The binder covers a patch of a transglycosylase SLT domain-containing protein from Acetobacteraceae, where a helix bearing a phenylalanine runs into a loop rich in proline and alanine. Neighboring loops complete the surface. The binder is an 85-residue helical miniprotein that meets this patch mainly with its second helix.

Target sequence: MSVCTGLDISQLKHEIIAPTLQAIALDGPAAVNLVTGIALAESRAAYLRQFNGPALGLWQMEPATHDDCWTNFLNSTAQSVLRGRIEGLLSPEPRLTQLVSNLRYACAMARVRLFRAPAPLPSATDAVALSAYHKQFYNSVLGAANAGANRVLFQAAIDAS

Starting binder: GLEEEVVEAYIAFRRLLARAKRELGAEEPLYQEYDDRFWELHLEFQMASSDEASEEFLREILRGLRENYREFKRRFRERRRERGL

Folding the sequences together gives this model.
Amino acid sequence: MSVCTGLDISQLKHEIIAPTLQAIALDGPAAVNLVTGIALAESRAAYLRQFNGPALGLWQMEPATHDDCWTNFLNSTAQSVLRGRIEGLLSPEPRLTQLVSNLRYACAMARVRLFRAPAPLPSATDAVALSAYHKQFYNSVLGAANAGANRVLFQAAIDAS
Amino acid sequence: GLEEEVVEAYIAFRRLLARAKRELGAEEPLYQEYDDRFWELHLEFQMASSDEASEEFLREILRGLRENYREFKRRFRERRRERGL
């Protein structure tokens, strides 16, 4: 593998991401590969805090985005089952702190952000489409995500066995 | 195209849900019922990968969104009348 990462991609994918997504019932190969690739694109799976900004965890979720997911989505009656599953991942620490300290919770919140997107997930094995999905629906930063440049990272996520 | 029609149907449904929540309240059973139906359709739509999202599948999702929207709108008008709104 030619991608420089912090955590081993295969271990992150199979020890944290796949089991977490299964626990919240938002799983499947496309979701697993997408969420793995996002961790690589956002932090190289290497750092837990943005170096000159507010984003937190391997998936680089901003506090405002995190709070919006709770206030305007997870707390609704329609999401009571999903909310209960996500709450089952929490430790007693404040939830925002857990984007840094709790990989399962941070992974689940990234998946919640993606679940709110009004588009089907791309093919599990299409690195170009997965990269584009990340840029369009996860990354709210203007032009920061380059879908073409990130394709290699999403291919690495797909290939990690 | 068909994907654009699905997005348009999503937007229309969400707007009607927002109005129903605002006018009838979040605890109103009619609002909760159609909010649940919306998210069930959304789960089916999003969990299907692109290579599983055939034209026929997208037409089925679109039909479901449109049928539920029409039924919800009718029942919302009736419920508003029942409550004198």

Structures and binding effects alike are computed rather than measured, with a model scoring each interface. Every mutant carries swaps in the binder and is compared with the baseline, the best design so far.

## M47→R and A48→I

Q: M47 rests against the target's L26, while loop residue A48 grazes its P120 and L121. What do M47→R and A48→I do?

A: Predicted affinity decreases. The mutant cannot be placed reliably on the target, so contacts cannot tell us which swap is responsible.

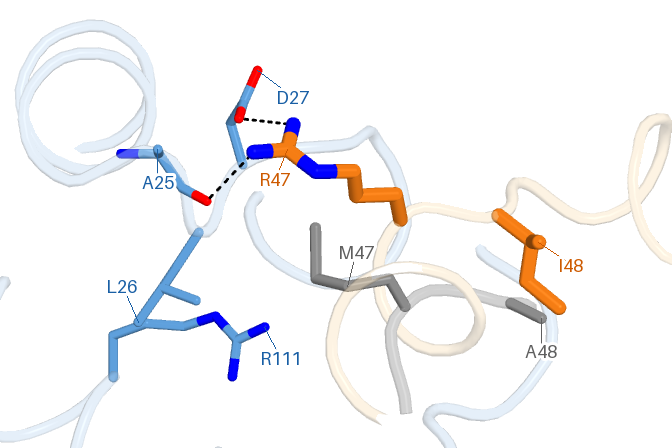
M47→R and A48→I near target L26 and R111, with old side chains gray, new ones orange and target residues blue. Throughout, dashed lines are the polar contacts of just the one model drawn; the discussion ignores those that don't recur across predictions.

## Q46→H and S49→P

Q: In helix 2, Q46 hydrogen-bonds to target R111 and the backbone of L114, F115, A117 and L121. Loop residue S49 skims target L121 through S123. How do Q46→H and S49→P fare?

A: The pair is far superior by the score and becomes the baseline. H46 keeps the R111 and L121 bonds and the packing against F115 and L121, trading the other backbone bonds for one to target A119. P49 makes only light contact. Histidine may fit this site more snugly, and proline may stiffen the binder's loop, but their effects are not separated here.

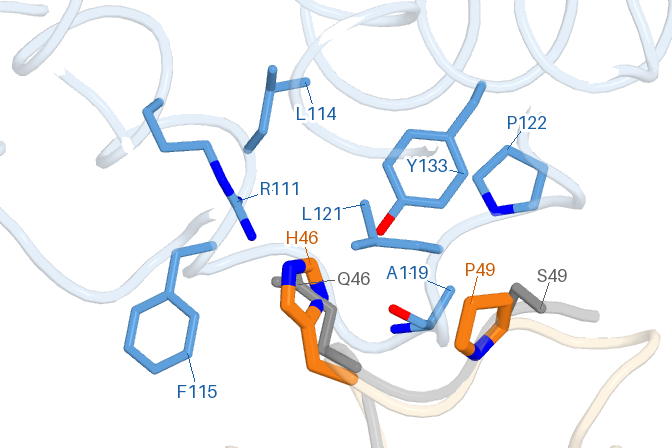
Q46→H and S49→P beside target R111, F115, A119 and L121.

## H42→V and H46→V

Q: Both histidines lie against target F115. H42 bonds to its backbone, and H46 to target R111, A119 and L121. What follows from H42→V with H46→V?

A: The mutant is predicted to bind far worse, and its position is uncertain. Valine's short side chain cannot hydrogen-bond and suits helices poorly, either of which could matter.

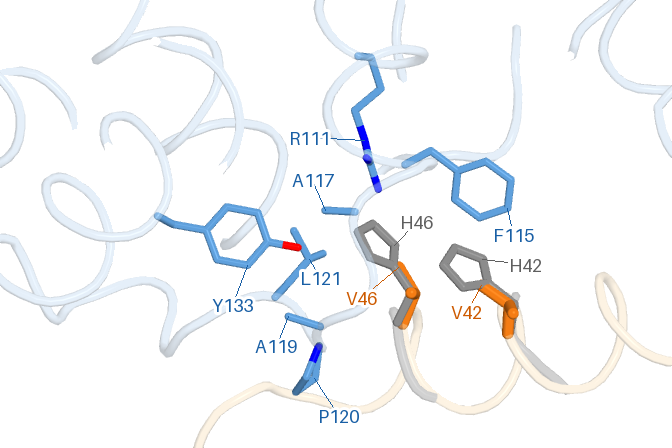
H42→V and H46→V, laid onto the baseline's pose, near target R111, F115 and L121.

## D35→Y and D36→V

Q: Earlier in helix 2, D35 brushes target S76 and A78, and D36 leans on A78. What about D35→Y with D36→V?

A: This pair is inferior by the score. Y35 packs against S76 and both new residues meet A78, but the binder's W39 loses its contact with A78. The added packing may simply displace existing packing.

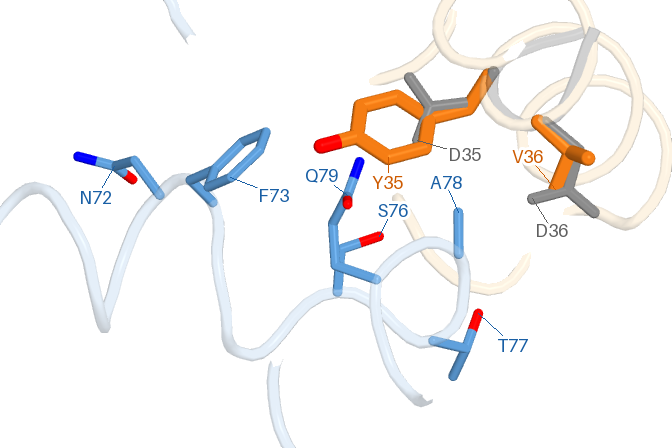
D35→Y and D36→V beside target S76, T77 and A78.

## D35→Y and D51→N

Q: D35 lightly touches target S76 and A78, while loop residue D51 hydrogen-bonds to target S123. How does D35→Y do alongside D51→N?

A: Predicted affinity decreases sharply. Y35 gains a hydrogen bond to S76, but N51 loses the one to S123, and binder W39 again leaves A78. Charged aspartate may be the stronger acceptor for serine's hydroxyl, though neither swap is tested alone.

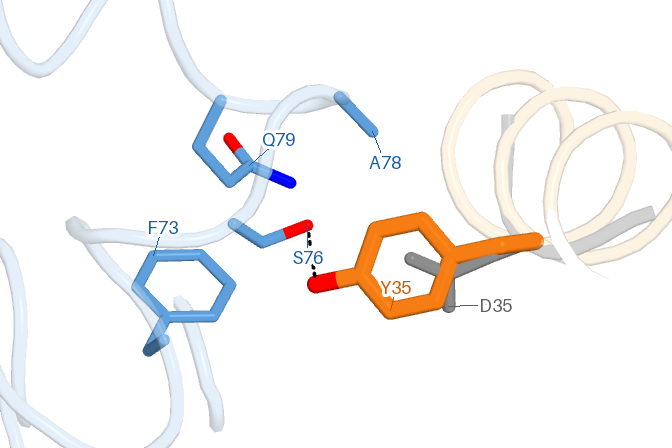
D35→Y near target F73, S76 and A78.

## M47→K

Q: M47, at the end of helix 2, sits against target L26. What happens with M47→K?

A: This mutant is far inferior by the score, with no dependable placement. A positive charge probably suits the greasy leucine poorly, which also fits the earlier mutant containing arginine here.

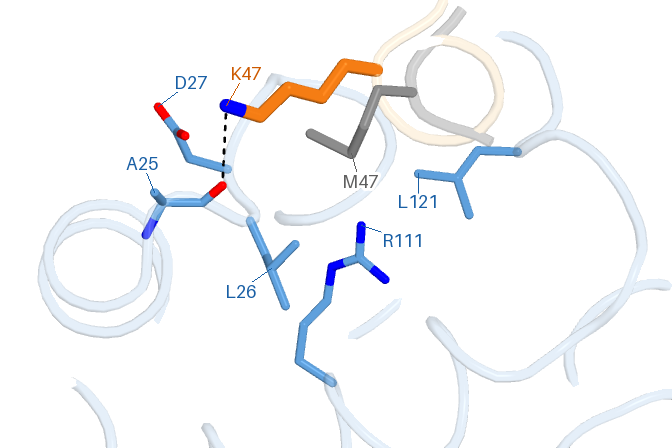
M47→K near target L26, D27 and R111.

## E5→R

Q: E5, in helix 1, has no consistent contact with the target. Does reversing its charge with E5→R matter?

A: Predicted affinity holds about level, and the baseline stays. R5 finds no steady partner either. A hydrogen bond from binder Q32 to target T77 disappears at no apparent cost.

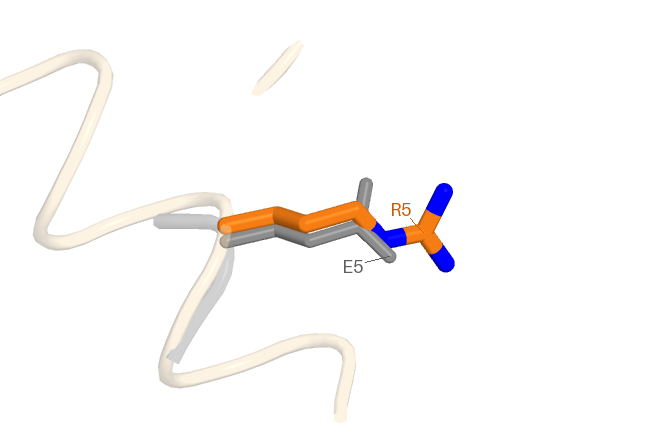
E5→R, with no target residue close enough to draw.

## E5→R and R14→Y

Q: E5 lacks a steady partner, and R14, also in helix 1, just reaches target R116. What if E5→R comes with R14→Y?

A: The combination is predicted to bind worse. Neither new residue holds a target contact, the binder's Q32 loses its bond to T77, and its W39 slips off target F115. Since E5→R alone changes little, R14→Y is the likelier cause.

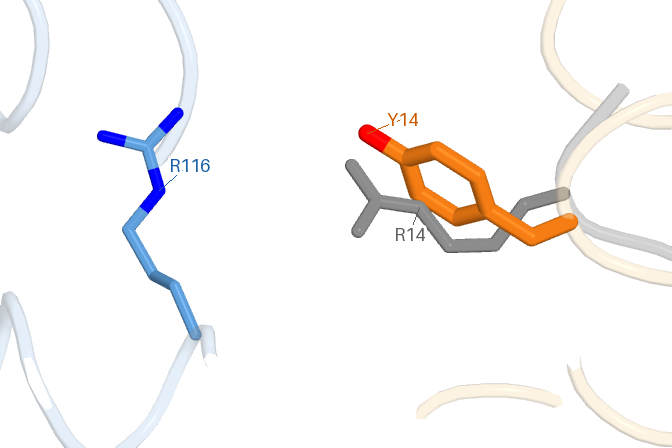
R14→Y near target R116.

## H42→W

Q: H42 touches target F115 and hydrogen-bonds to its backbone. How does the larger ring of H42→W fare?

A: Predicted affinity decreases steeply, and no trustworthy pose emerges. Tryptophan may be too bulky to reproduce histidine's bonding geometry.

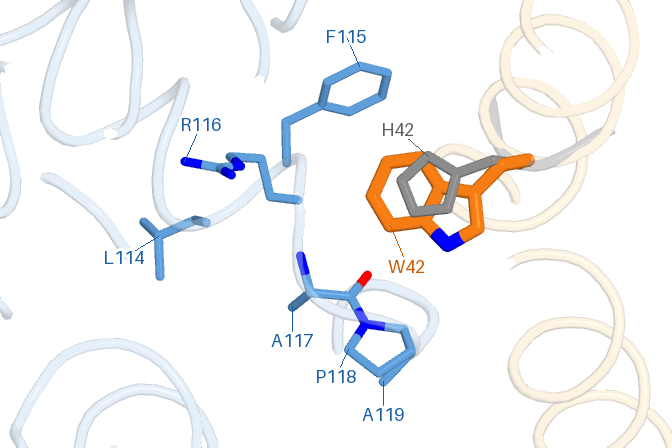
H42→W, laid onto the baseline's pose, beside target L114 through A119.

## L43→F and F45→M

Q: In helix 2, L43 meets target F115, and F45 covers target A119 and P120. What comes of L43→F with F45→M?

A: The mutant roughly ties by the score and is not kept. F43 adds target L26, and M45 adds target P118. Elsewhere, among other shifts, binder H46 trades its R111 bond for backbone bonds and W39 leaves target F115. Gains and losses may cancel.

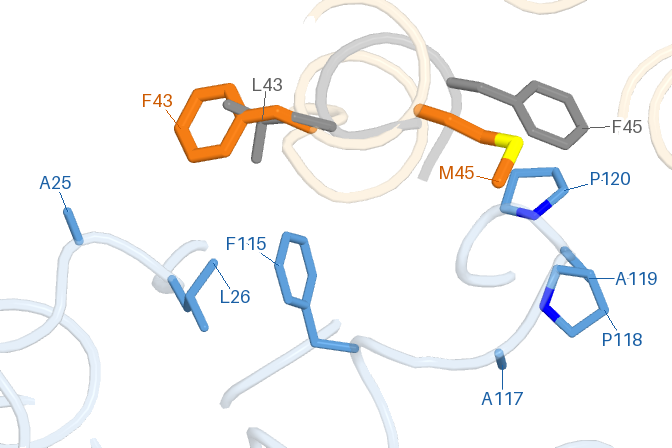
L43→F and F45→M near target L26, F115 and P118 through P120.

## L43→Y

Q: L43 packs against target F115. What does L43→Y do?

A: It is predicted to bind better and joins the baseline. Y43 spans target L26 and F115 and hydrogen-bonds to the backbone of A25. Phenylalanine reaches the same two side chains, so the hydroxyl plausibly makes the difference, although the accompanying F45→M clouds that comparison.

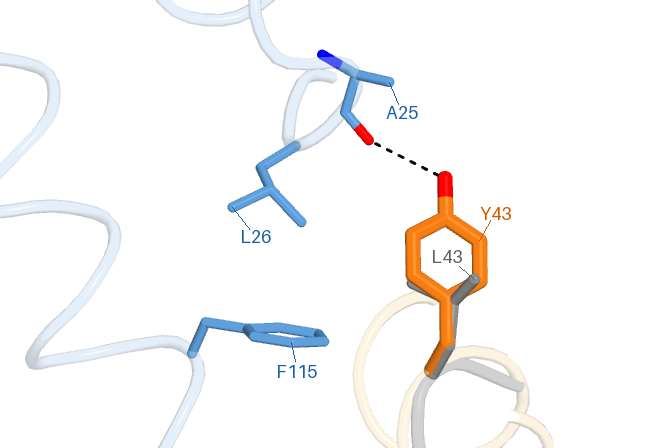
L43→Y among target A25, L26 and F115.

## P49→A

Q: P49, in the binder's loop, only grazes target A30, L121 and P122. How does P49→A compare?

A: Alanine is inferior by the score. It still brushes L121 and P122 but misses A30. Proline may contribute that small contact, a more rigid loop, or both.

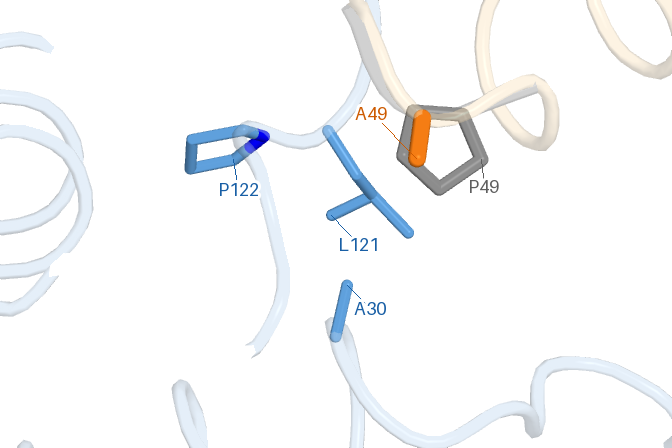
P49→A beside target A30, L121 and P122.

## E3→Q

Q: Early in helix 1, E3 lightly touches target P120. What does removing its charge with E3→Q do?

A: Predicted affinity is essentially unchanged, so E3 stays. Q3 makes the same glancing contact, suggesting that charge matters little here.

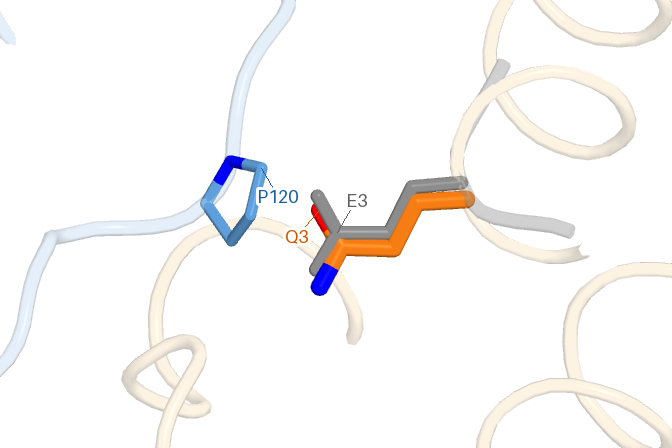
E3→Q near target P120.

## M47→Q and D51→L

Q: M47 lies on target L26, and D51 hydrogen-bonds to target S123. What is the effect of M47→Q with D51→L?

A: The pair is predicted to bind far worse. Q47 exchanges the L26 packing for hydrogen bonds to target R111 and the D27 backbone. L51 has no steady contact, and binder S50 loses its backbone bond to target L121. The new bonds apparently cannot offset these losses, though either swap could dominate.

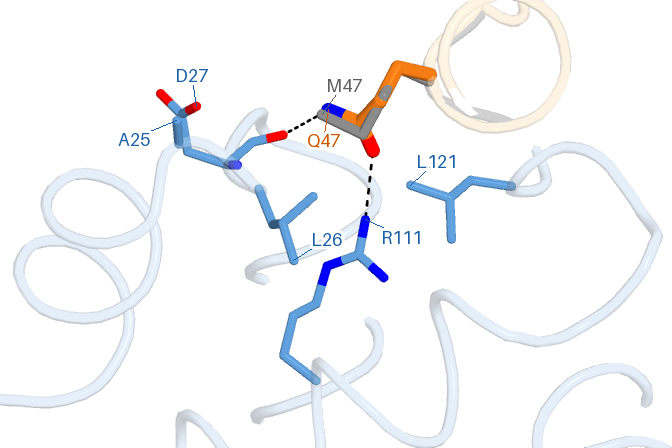
M47→Q near target L26, D27 and R111.

## E3→M

Q: E3 skims target P120. Does a nonpolar side chain, E3→M, change things?

A: The two designs are comparable by the score, and the baseline stands. M3 also only skims P120, and a new bond from binder H46 to target Y133 brings no evident benefit.

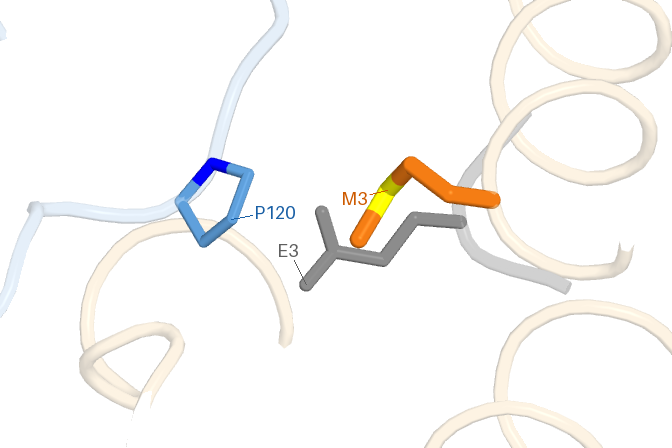
E3→M near target P120.

## Y10→Q

Q: Y10, in helix 1, rests on target P118. What happens with Y10→Q?

A: Predicted affinity increases, and the swap is kept. Q10 hardly reaches P118, but binder R14 now packs there. Removing the bulky ring may give the arginine room to settle against the target.

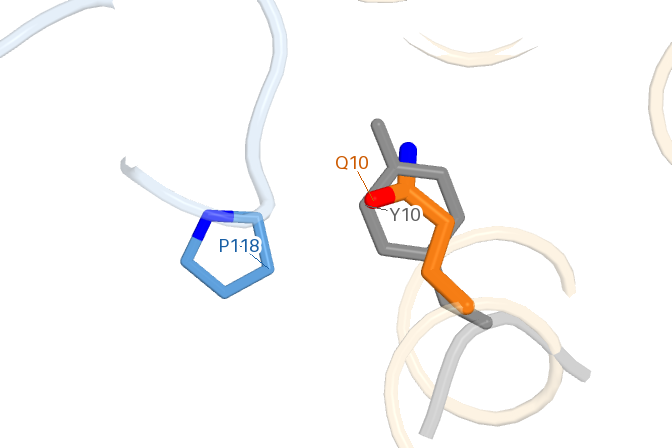
Y10→Q beside target P118.

## What this target wants

The best design carries Y10→Q, L43→Y, Q46→H and S49→P. It is predicted to bind far better than the start, with a confidently modelled interface.

Final binder: GLEEEVVEAQIAFRRLLARAKRELGAEEPLYQEYDDRFWELHYEFHMAPSDEASEEFLREILRGLRENYREFKRRFRERRRERGL

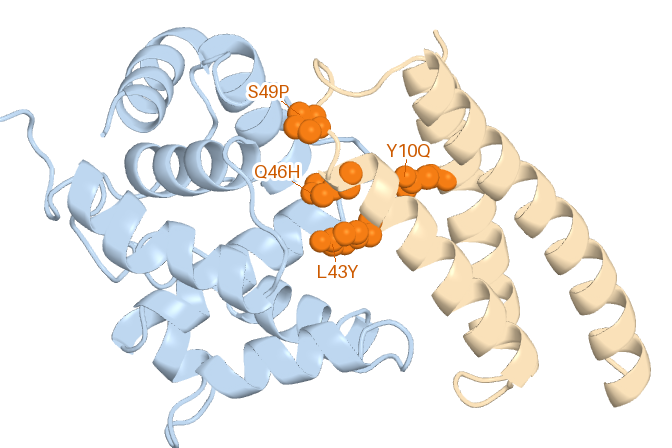
The final complex, with the target pale blue, the binder pale orange and side chains that differ from the start as orange spheres.

The predictions favor a helix that surrounds target F115 with rings, here W39, H42, Y43 and H46. The last three also hydrogen-bond to the target's backbone, so side chains that combine packing with a polar group seem best suited. On either side, nonpolar F45 covers target A119 and P120, and M47 covers target L26.

In the binder's following loop, the favored arrangement is proline at 49, a backbone bond from S50 to target L121, and aspartate at 51 facing target S123. In helix 1, the predictions prefer glutamine over tyrosine at 10 and arginine at 14, while positions 3 and 5 tolerate the swaps tried.

They disfavor lysine at 47, tryptophan at 42 and valines in place of both histidines. Every pair that replaces D35 or D51 is also inferior by the score, even when it adds contacts.